Designing a nanobody against a bacterial DUF5615 protein

The target chain ends in an isoleucine, a branched, oily residue that sits just beyond a short strand. It belongs to a bacterial DUF5615 domain-containing protein, and the sequence used here may be one domain of a longer chain.

The target sequence is: MRFIIDAQLPPALARFLASLGEEAIHVLDAGLLEADDGEIWSFALDNGWVIITKDDDFQFRASVSKLYPRIVWVRVGNCSKQKLLEIFKKHWDAIKQELEAGAFLVEVI

The starting nanobody is: EVQLVESGGGLVKPGGSLRLSCAASGFTVSSRPMAWFRQAPGKEREFVSAILRDGETRYADSVKGRFTISRDNAKNSLYLQMNSLRAEDTAVYYCAALRGRYGVLSSSESYDYWGQGTLVTVSS

In silico complex, binder last:
Amino acid sequence: MRFIIDAQLPPALARFLASLGEEAIHVLDAGLLEADDGEIWSFALDNGWVIITKDDDFQFRASVSKLYPRIVWVRVGNCSKQKLLEIFKKHWDAIKQELEAGAFLVEVI
Amino acid sequence: EVQLVESGGGLVKPGGSLRLSCAASGFTVSSRPMAWFRQAPGKEREFVSAILRDGETRYADSVKGRFTISRDNAKNSLYLQMNSLRAEDTAVYYCAALRGRYGVLSSSESYDYWGQGTLVTVSS
Repeated sequence: MRFIIDAQLPPALARFLASLGEEAIHVLDAGLLEADDGEIWSFALDNGWVIITKDDDFQFRASVSKLYPRIVWVRVGNCSKQKLLEIFKKHWDAIKQELEAGAFLVEVI
Repeated sequence: EVQLVESGGGLVKPGGSLRLSCAASGFTVSSRPMAWFRQAPGKEREFVSAILRDGETRYADSVKGRFTISRDNAKNSLYLQMNSLRAEDTAVYYCAALRGRYGVLSSSESYDYWGQGTLVTVSS
């Protein structure tokens, strides 16, 4: 699986996932920092990428669309970059397992 | 001490309905995300439905439109109304509660509190 991390999440998250052997890129490094949600959506759908985002717009867009990329929706609230990385370190195996089992939406809460 | 006790399982014909209950003690049912999971013979435990602290609900695709999760704060209980039951719904159903502050909503690994389960059999 390949992951694209939205702008509201830190680039360090993509580097952390890459350190685990995952193919992950932040919109900054993908040249998509100024892309709107529709452009990120189309990129992910067309290329089979999973979107990792804090934004509820992707979840809402999926709820009204016939075709949609898989989404990891980060709903942990306000927290430091370090706390976010700790949450992902602890729960990444569960997130991957849900995606591999065919989940289109994985909520991290 | 947290306890979850499921009830309401039984034998039902295809197309029938059952209502599962989960009595909670040691916490209020609205204070954390709660979920139903199920495990069919020879299969892994799978997510069925969840209700969040704010009352938002989630459903596995296989049960959407047929099952309804709810809670009753006065009785401190979680419910699963199961309609239009099919043979593939046959499983032991578990009530679960999220203990930690963070987790993956549909992952059984994120839930630390579990009931004993109640058996639902859907058969002709």

All structures and binding effects described here are computed, and none has been measured. Residues are numbered sequentially along each chain, without an antibody numbering scheme.

That terminal isoleucine, target Ile109, meets the first and third of the nanobody's binding loops, CDR1 and CDR3. CDR3 also runs along the target's strand and reaches its neighbouring helices, while CDR2 faces target Arg75 and Glu107. Each candidate carries a few edits, chosen by a script, and is compared with the incumbent, the best design so far. Edits are always to the nanobody.

The first candidate combines Glu56Arg and Arg58Tyr in CDR2 with Ser107Val and Ser110Gln in CDR3, and predicted binding is much weaker. In the incumbent, Glu56 forms a salt bridge with target Arg75, and Arg58 forms another with target Glu107. The edits remove both charge pairings and would set one arginine against another. That is a plausible cause, although the candidate has no reliable modelled position in which to check it.

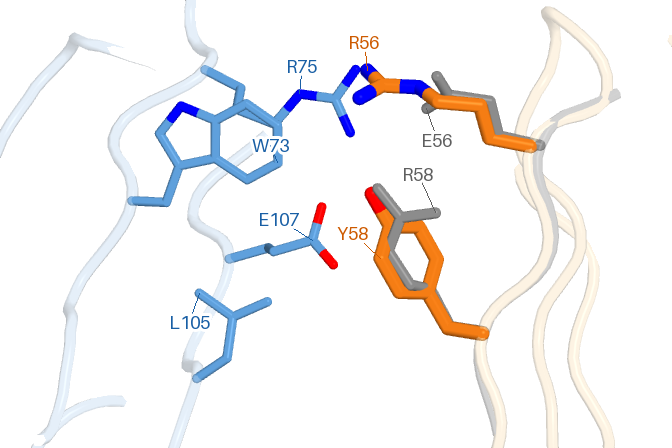
Arg58Tyr and Glu56Arg are laid onto the incumbent's pose near target Trp73, Arg75 and Glu107, with old side chains gray, new ones orange and target residues blue. In every panel, a dashed line is a polar contact in that particular model; the description keeps to bonds found in a majority of the models.

Pro33Leu in CDR1, together with Arg101Ile, Leu105Phe and Ser107Arg in CDR3, is expected to hurt binding. Pro33 and Leu105 of the nanobody both rest against target Ile109, and Leu105 also makes a backbone-to-backbone hydrogen bond with target Glu107. Larger side chains may crowd this spot, but the new contacts are uncertain.

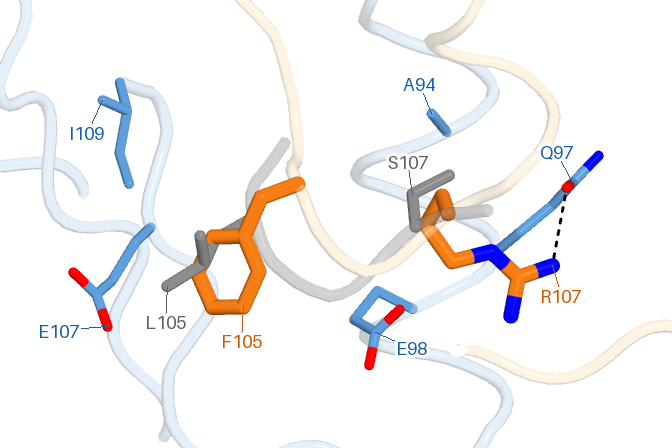
Ser107Arg and Leu105Phe are shown with target Glu98, Glu107 and Ile109.

With Leu52Arg in CDR2 and Tyr102Phe in CDR3, the modelled interaction gets much weaker. Leu52 only grazes target Arg75, whereas Tyr102 nestles among target Val76, Lys83, Ile87 and Ile109. No dependable complex emerges, so repulsion between arginines and loss of the tyrosine hydroxyl both remain possible causes.

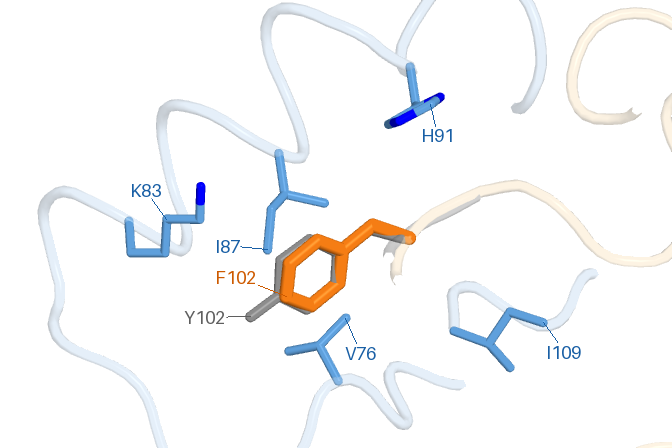
Tyr102Phe is shown among target Val76, Lys83, Ile87, His91 and Ile109.

The CDR3 edits Arg101Lys, Gly103His, Val104Asp and Leu105Ile are predicted to diminish binding sharply. Gly103 hydrogen bonds to the backbone of target Ile109, and Val104 lies against target Ala94 and Ile95. The new arrangement is unresolved, but histidine adds bulk where the backbones meet, and aspartate would bring a charge onto a nonpolar patch.

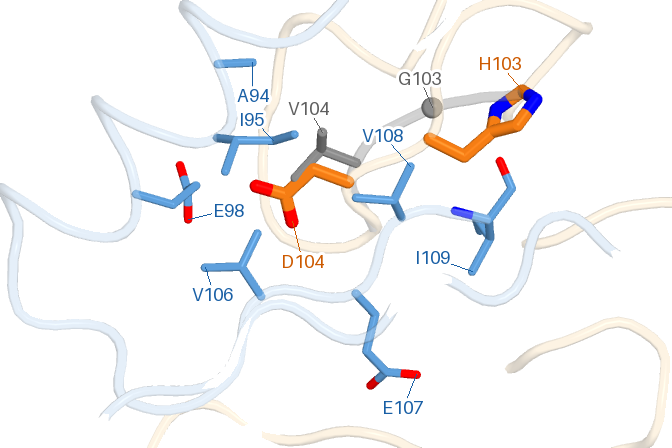
Val104Asp and Gly103His are overlaid on the incumbent's pose beside target Ala94, Ile95 and Ile109.

A candidate carrying Arg101Glu, Leu105Ile, Ser108Thr and Asp112Thr, all in CDR3, is predicted to bind far more weakly. Of the original residues, only Leu105 is firmly engaged, with Arg101 just brushing target Ile109. Isoleucine branches closer to the backbone than leucine and may fit poorly here. Without a trustworthy structure, the charge reversal at position 101 cannot be excluded either.

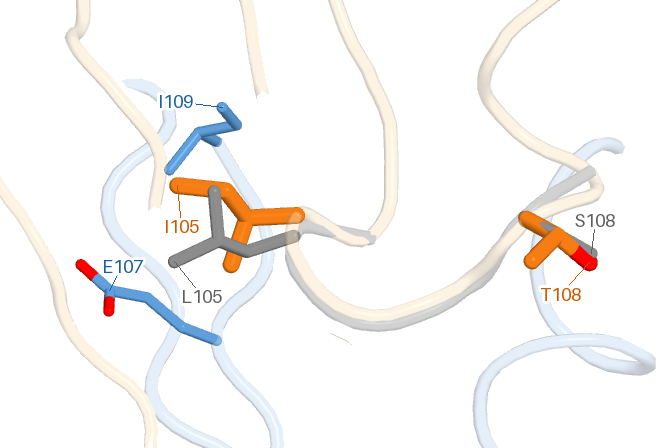
Leu105Ile and Ser108Thr appear with target Glu107 and Ile109.

Next come Leu52Arg and the CDR3 edits Ser106Asn, Ser108Pro and Glu109Lys, for which predicted binding is weaker. Ser106 hydrogen bonds to target Glu98, while nanobody positions 108 and 109 have no lasting contact. Asparagine might disturb that bond, and the new arginine might repel target Arg75, though the model cannot place this candidate with confidence.

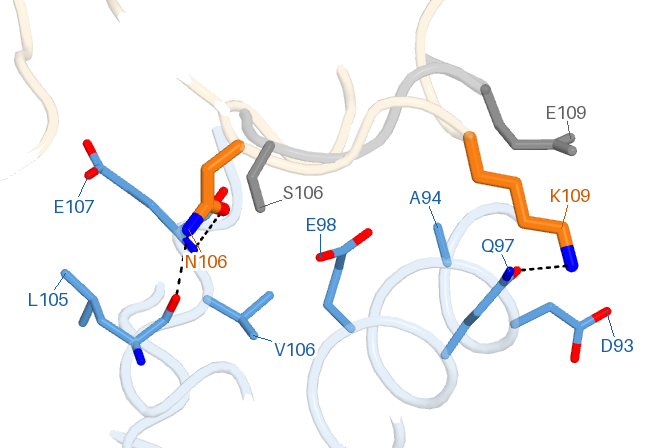
Ser106Asn and Glu109Lys are shown near target Ala94, Gln97 and Glu98.

Pairing Tyr102Trp with Ser107Asn is expected to hurt binding badly. Tryptophan's double ring may be too large for the space that tyrosine fills between target Val76, Lys83, Ile87 and Ile109. The candidate also replaces the small serine lying against target Glu98, and its own geometry is too uncertain to separate the effects.

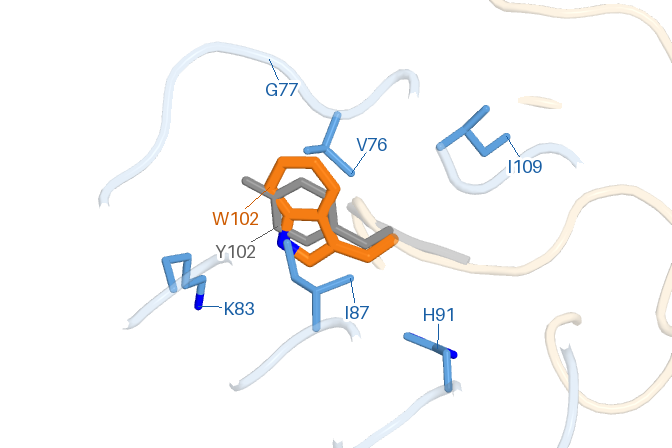
Tyr102Trp is drawn with target Val76, Lys83, Ile87 and Ile109.

When Tyr102Trp comes with Gly103Val instead, the modelled interaction is again far weaker. No clear binding position is found. The shared tryptophan is a natural suspect, but valine could also strain the backbone bond to target Ile109, since glycine adopts shapes that other residues resist.

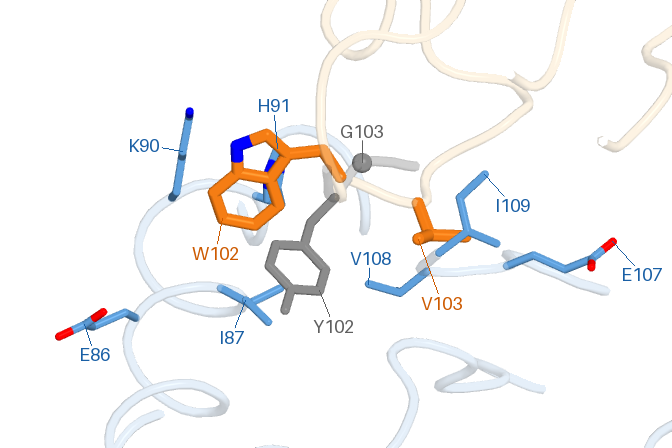
Tyr102Trp and Gly103Val are placed on the incumbent's pose near target Ile87, His91 and Ile109.

The combination of Pro33Val, Ser106Thr, Ser108Thr and Glu109Leu is predicted to boost binding. Val33 keeps the contact with target Ile109, Thr106 keeps the hydrogen bond to target Glu98, and Thr108 has no steady partner. The visible gain is at nanobody position 109, where the glutamate made no stable contact and leucine now settles against target Ala94 and Gln97. Trading a negative charge for a nonpolar side chain near an acidic stretch of helix plausibly helps, though no edit is tested alone. All four pass into the new incumbent.

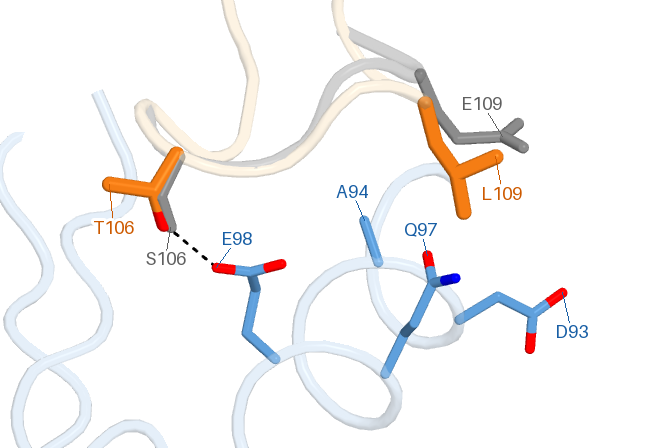
Glu109Leu and Ser106Thr are shown beside target Asp93, Ala94, Gln97 and Glu98.

Adding Arg32Tyr in CDR1 and Arg99Gly in CDR3 gives a candidate that is predicted to bind more tightly. Neither position touches the target consistently before or after, so the contacts do not explain the gain. A change in loop shape or overall charge is possible. Both edits are carried forward.

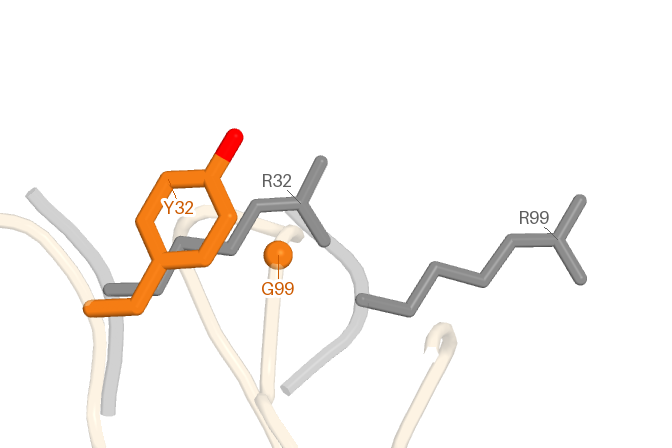
Arg99Gly and Arg32Tyr are shown with no target residue close enough to draw.

With Ser31Asp in CDR1 and Leu98Trp, Gly100Asp and Thr106Ser in CDR3, predicted binding is weaker. Several contacts are gained: Trp98 presses on target Ile109, which leucine only skimmed, and Asp100 forms a new salt bridge with target Lys90. Elsewhere, nanobody Arg58 gains packing against target Glu107, and nanobody Asp61 hydrogen bonds to target Tyr68. Ser106 still bonds to target Glu98, and position 31 stays unengaged.

However, nanobody Val33 and Leu105 both lose their hold on target Ile109. The tryptophan may displace them, at a cost that the added contacts do not repay. The incumbent stays.

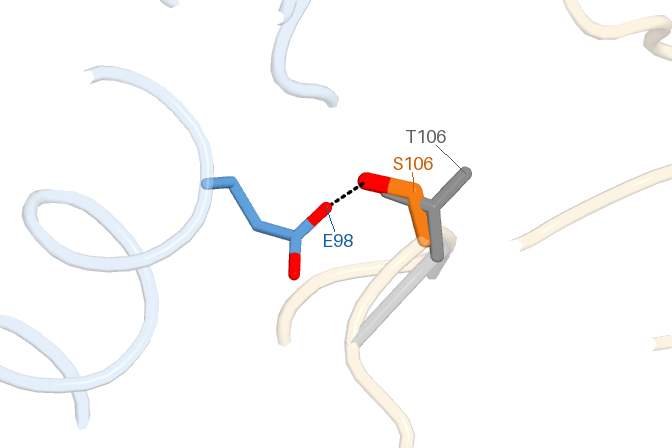
Thr106Ser is shown with target Glu98.

Leu52Arg and Tyr102Phe, now applied to the updated incumbent, are predicted to diminish binding. Phe102 retains the tyrosine's packing partners, along with a backbone hydrogen bond to target His91 that the incumbent also makes. Arg52 reaches target Ile109, and nanobody Arg58 gains packing against target Glu107, but Arg52 also sits close to the positive charge of target Arg75. Repulsion would fit every candidate containing Leu52Arg, although a cost from the missing hydroxyl is not ruled out.

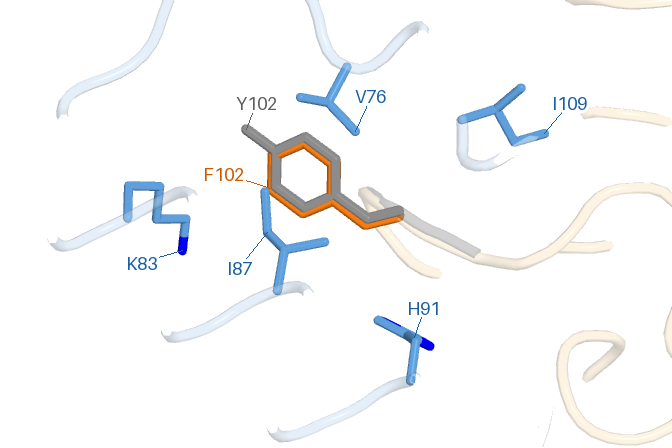
Tyr102Phe appears among target Val76, Lys83, Ile87, His91 and Ile109.

Tyr32Arg and Thr106Ser restore two starting residues, and the modelled interaction gets stronger. Position 32 still has no steady contact, and serine bonds to target Glu98 as threonine did, so the contacts offer no explanation. This candidate becomes the incumbent, a reminder that an edit can travel with a successful group without being needed.

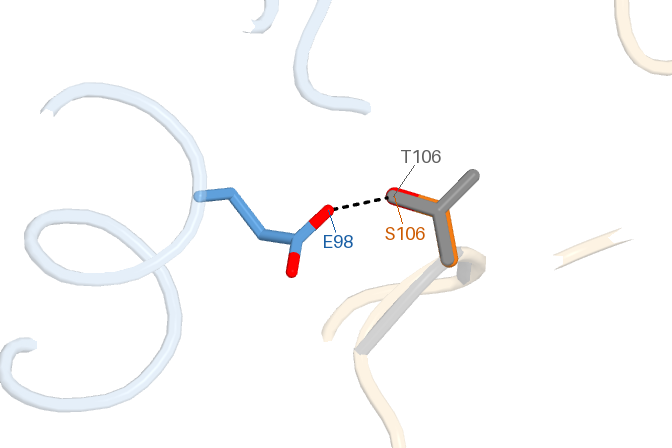
Thr106Ser is drawn next to target Glu98.

Gly103Leu with Ser110Phe is expected to hurt binding severely. Both edits put large side chains where there may be little room: Gly103 meets the backbone of target Ile109, and Ser110 lightly touches target His91 and Ala94. Crowding is a reasonable inference, but there is no reliable complex to confirm it.

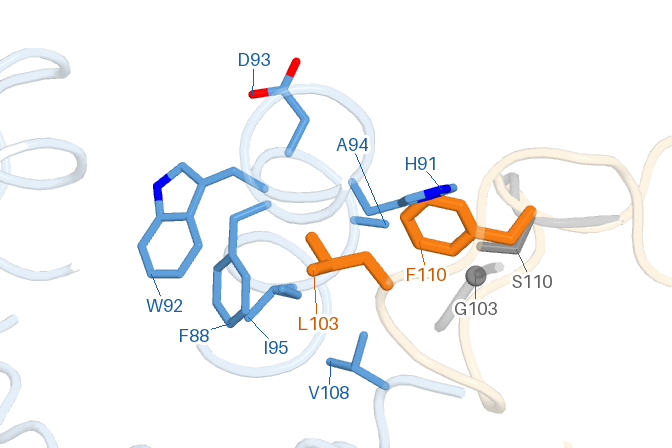
Gly103Leu and Ser110Phe are laid onto the incumbent's pose near target His91, Ala94, Ile95 and Val108.

For Glu56Asp, Arg58Gly, Tyr102Arg and Ser107Met, predicted binding is far weaker. The edits shorten the acid that reaches target Arg75, delete the salt bridge to target Glu107, swap a well-packed ring for a charged chain and add bulk beside target Glu98. Any of these could matter, and the candidate's placement remains uncertain.

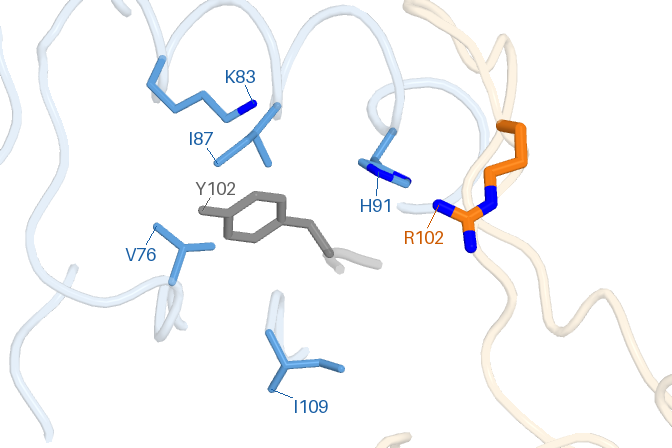
Tyr102Arg is overlaid on the incumbent's pose among target Val76, Lys83, Ile87 and Ile109.

A candidate with Arg58His, Val104Leu, Ser107Arg and Leu109Tyr is predicted to bind much more weakly. Histidine is shorter than arginine and mostly neutral, making it an unlikely substitute in the salt bridge to target Glu107. The other edits enlarge side chains that face target Ala94, Ile95 and Glu98. They may push CDR3 off the helix, though no convincing structure is available to show it.

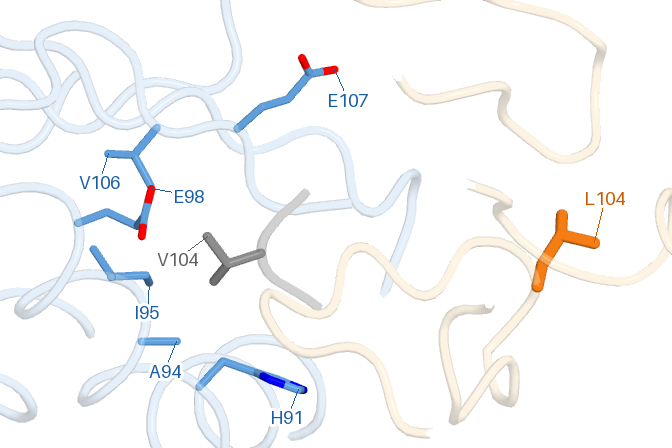
Val104Leu is placed on the incumbent's pose beside target His91, Ala94, Ile95 and Glu98.

Arg101Ile, Leu105His, Ser106Tyr and Leu109Gln together are predicted to diminish binding greatly. The leucines that lie against target Ile109 and Ala94 both become polar, and a bulky ring replaces the serine bonded to target Glu98. The new contacts cannot be assigned, but lost nonpolar packing and crowding are both plausible.

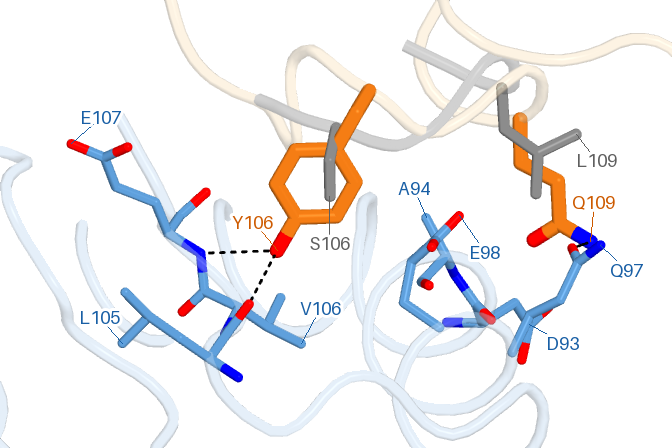
Leu109Gln and Ser106Tyr are shown near target Ala94, Gln97 and Glu98.

With Val104Ile and Leu105Val, the modelled interaction gets much weaker. Ile104 keeps target Ile95 but trades Ala94 for His91 and Val108. Val105 still touches target Ile109, yet loses both the packing and the backbone hydrogen bond with target Glu107. Nanobody Leu98, which rests on target Ile109 in the incumbent, loses that contact too. Even swaps among similar nonpolar residues seem able to shift this loop out of alignment, and neither is kept.

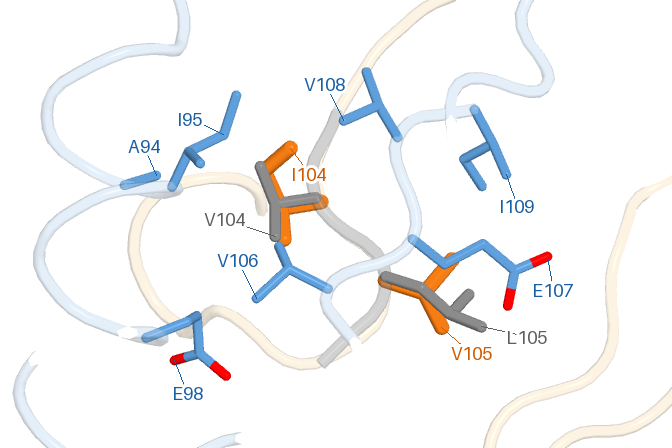
Val104Ile and Leu105Val are shown with target Ala94, Ile95, Glu107, Val108 and Ile109.

The best design overall carries Pro33Val, Arg99Gly, Ser108Thr and Glu109Leu. It is predicted to bind far more tightly than the starting nanobody, and its interface is modelled with confidence.

Its sequence is: EVQLVESGGGLVKPGGSLRLSCAASGFTVSSRVMAWFRQAPGKEREFVSAILRDGETRYADSVKGRFTISRDNAKNSLYLQMNSLRAEDTAVYYCAALGGRYGVLSSTLSYDYWGQGTLVTVSS

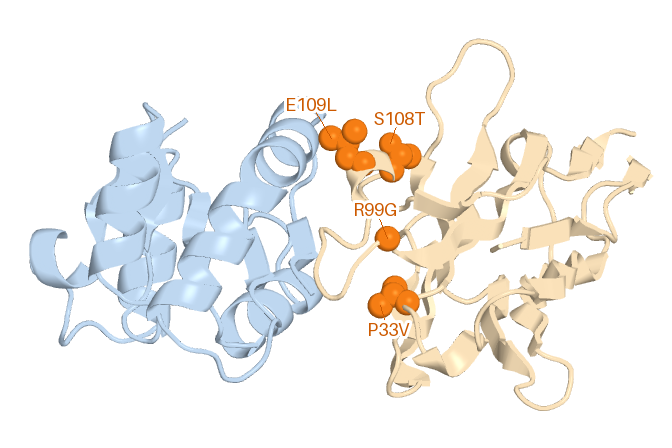
The final complex is shown with the target pale blue, the nanobody pale orange and the side chains that differ from the start as orange spheres.

The predictions favor a binder whose CDR3 pairs with the end of the target chain, with Gly103 and Leu105 bonding to the backbone of target Ile109 and Glu107. Nonpolar surfaces from nanobody Val33, Leu98, Tyr102 and Leu105 gather around the terminal isoleucine, and the tyrosine also covers target Val76, Lys83 and Ile87. Along the helix, the favored pattern is valine at 104 against target Ala94 and Ile95, leucine at 109 against target Ala94, and a small hydroxyl-bearing residue at 106 with serine at 107 beside target Glu98. In CDR2, Glu56 and Arg58 complement the charges of target Arg75 and Glu107.

Because the edits came in groups, the cautions are inferences. The predictions argue against extra positive charge near target Arg75, added bulk at nanobody positions 103 and 107, and even modest reshaping of its stretch from 102 to 105. They favor leaving that core intact and seeking new contacts at its edge, provided these do not displace the packing around target Ile109.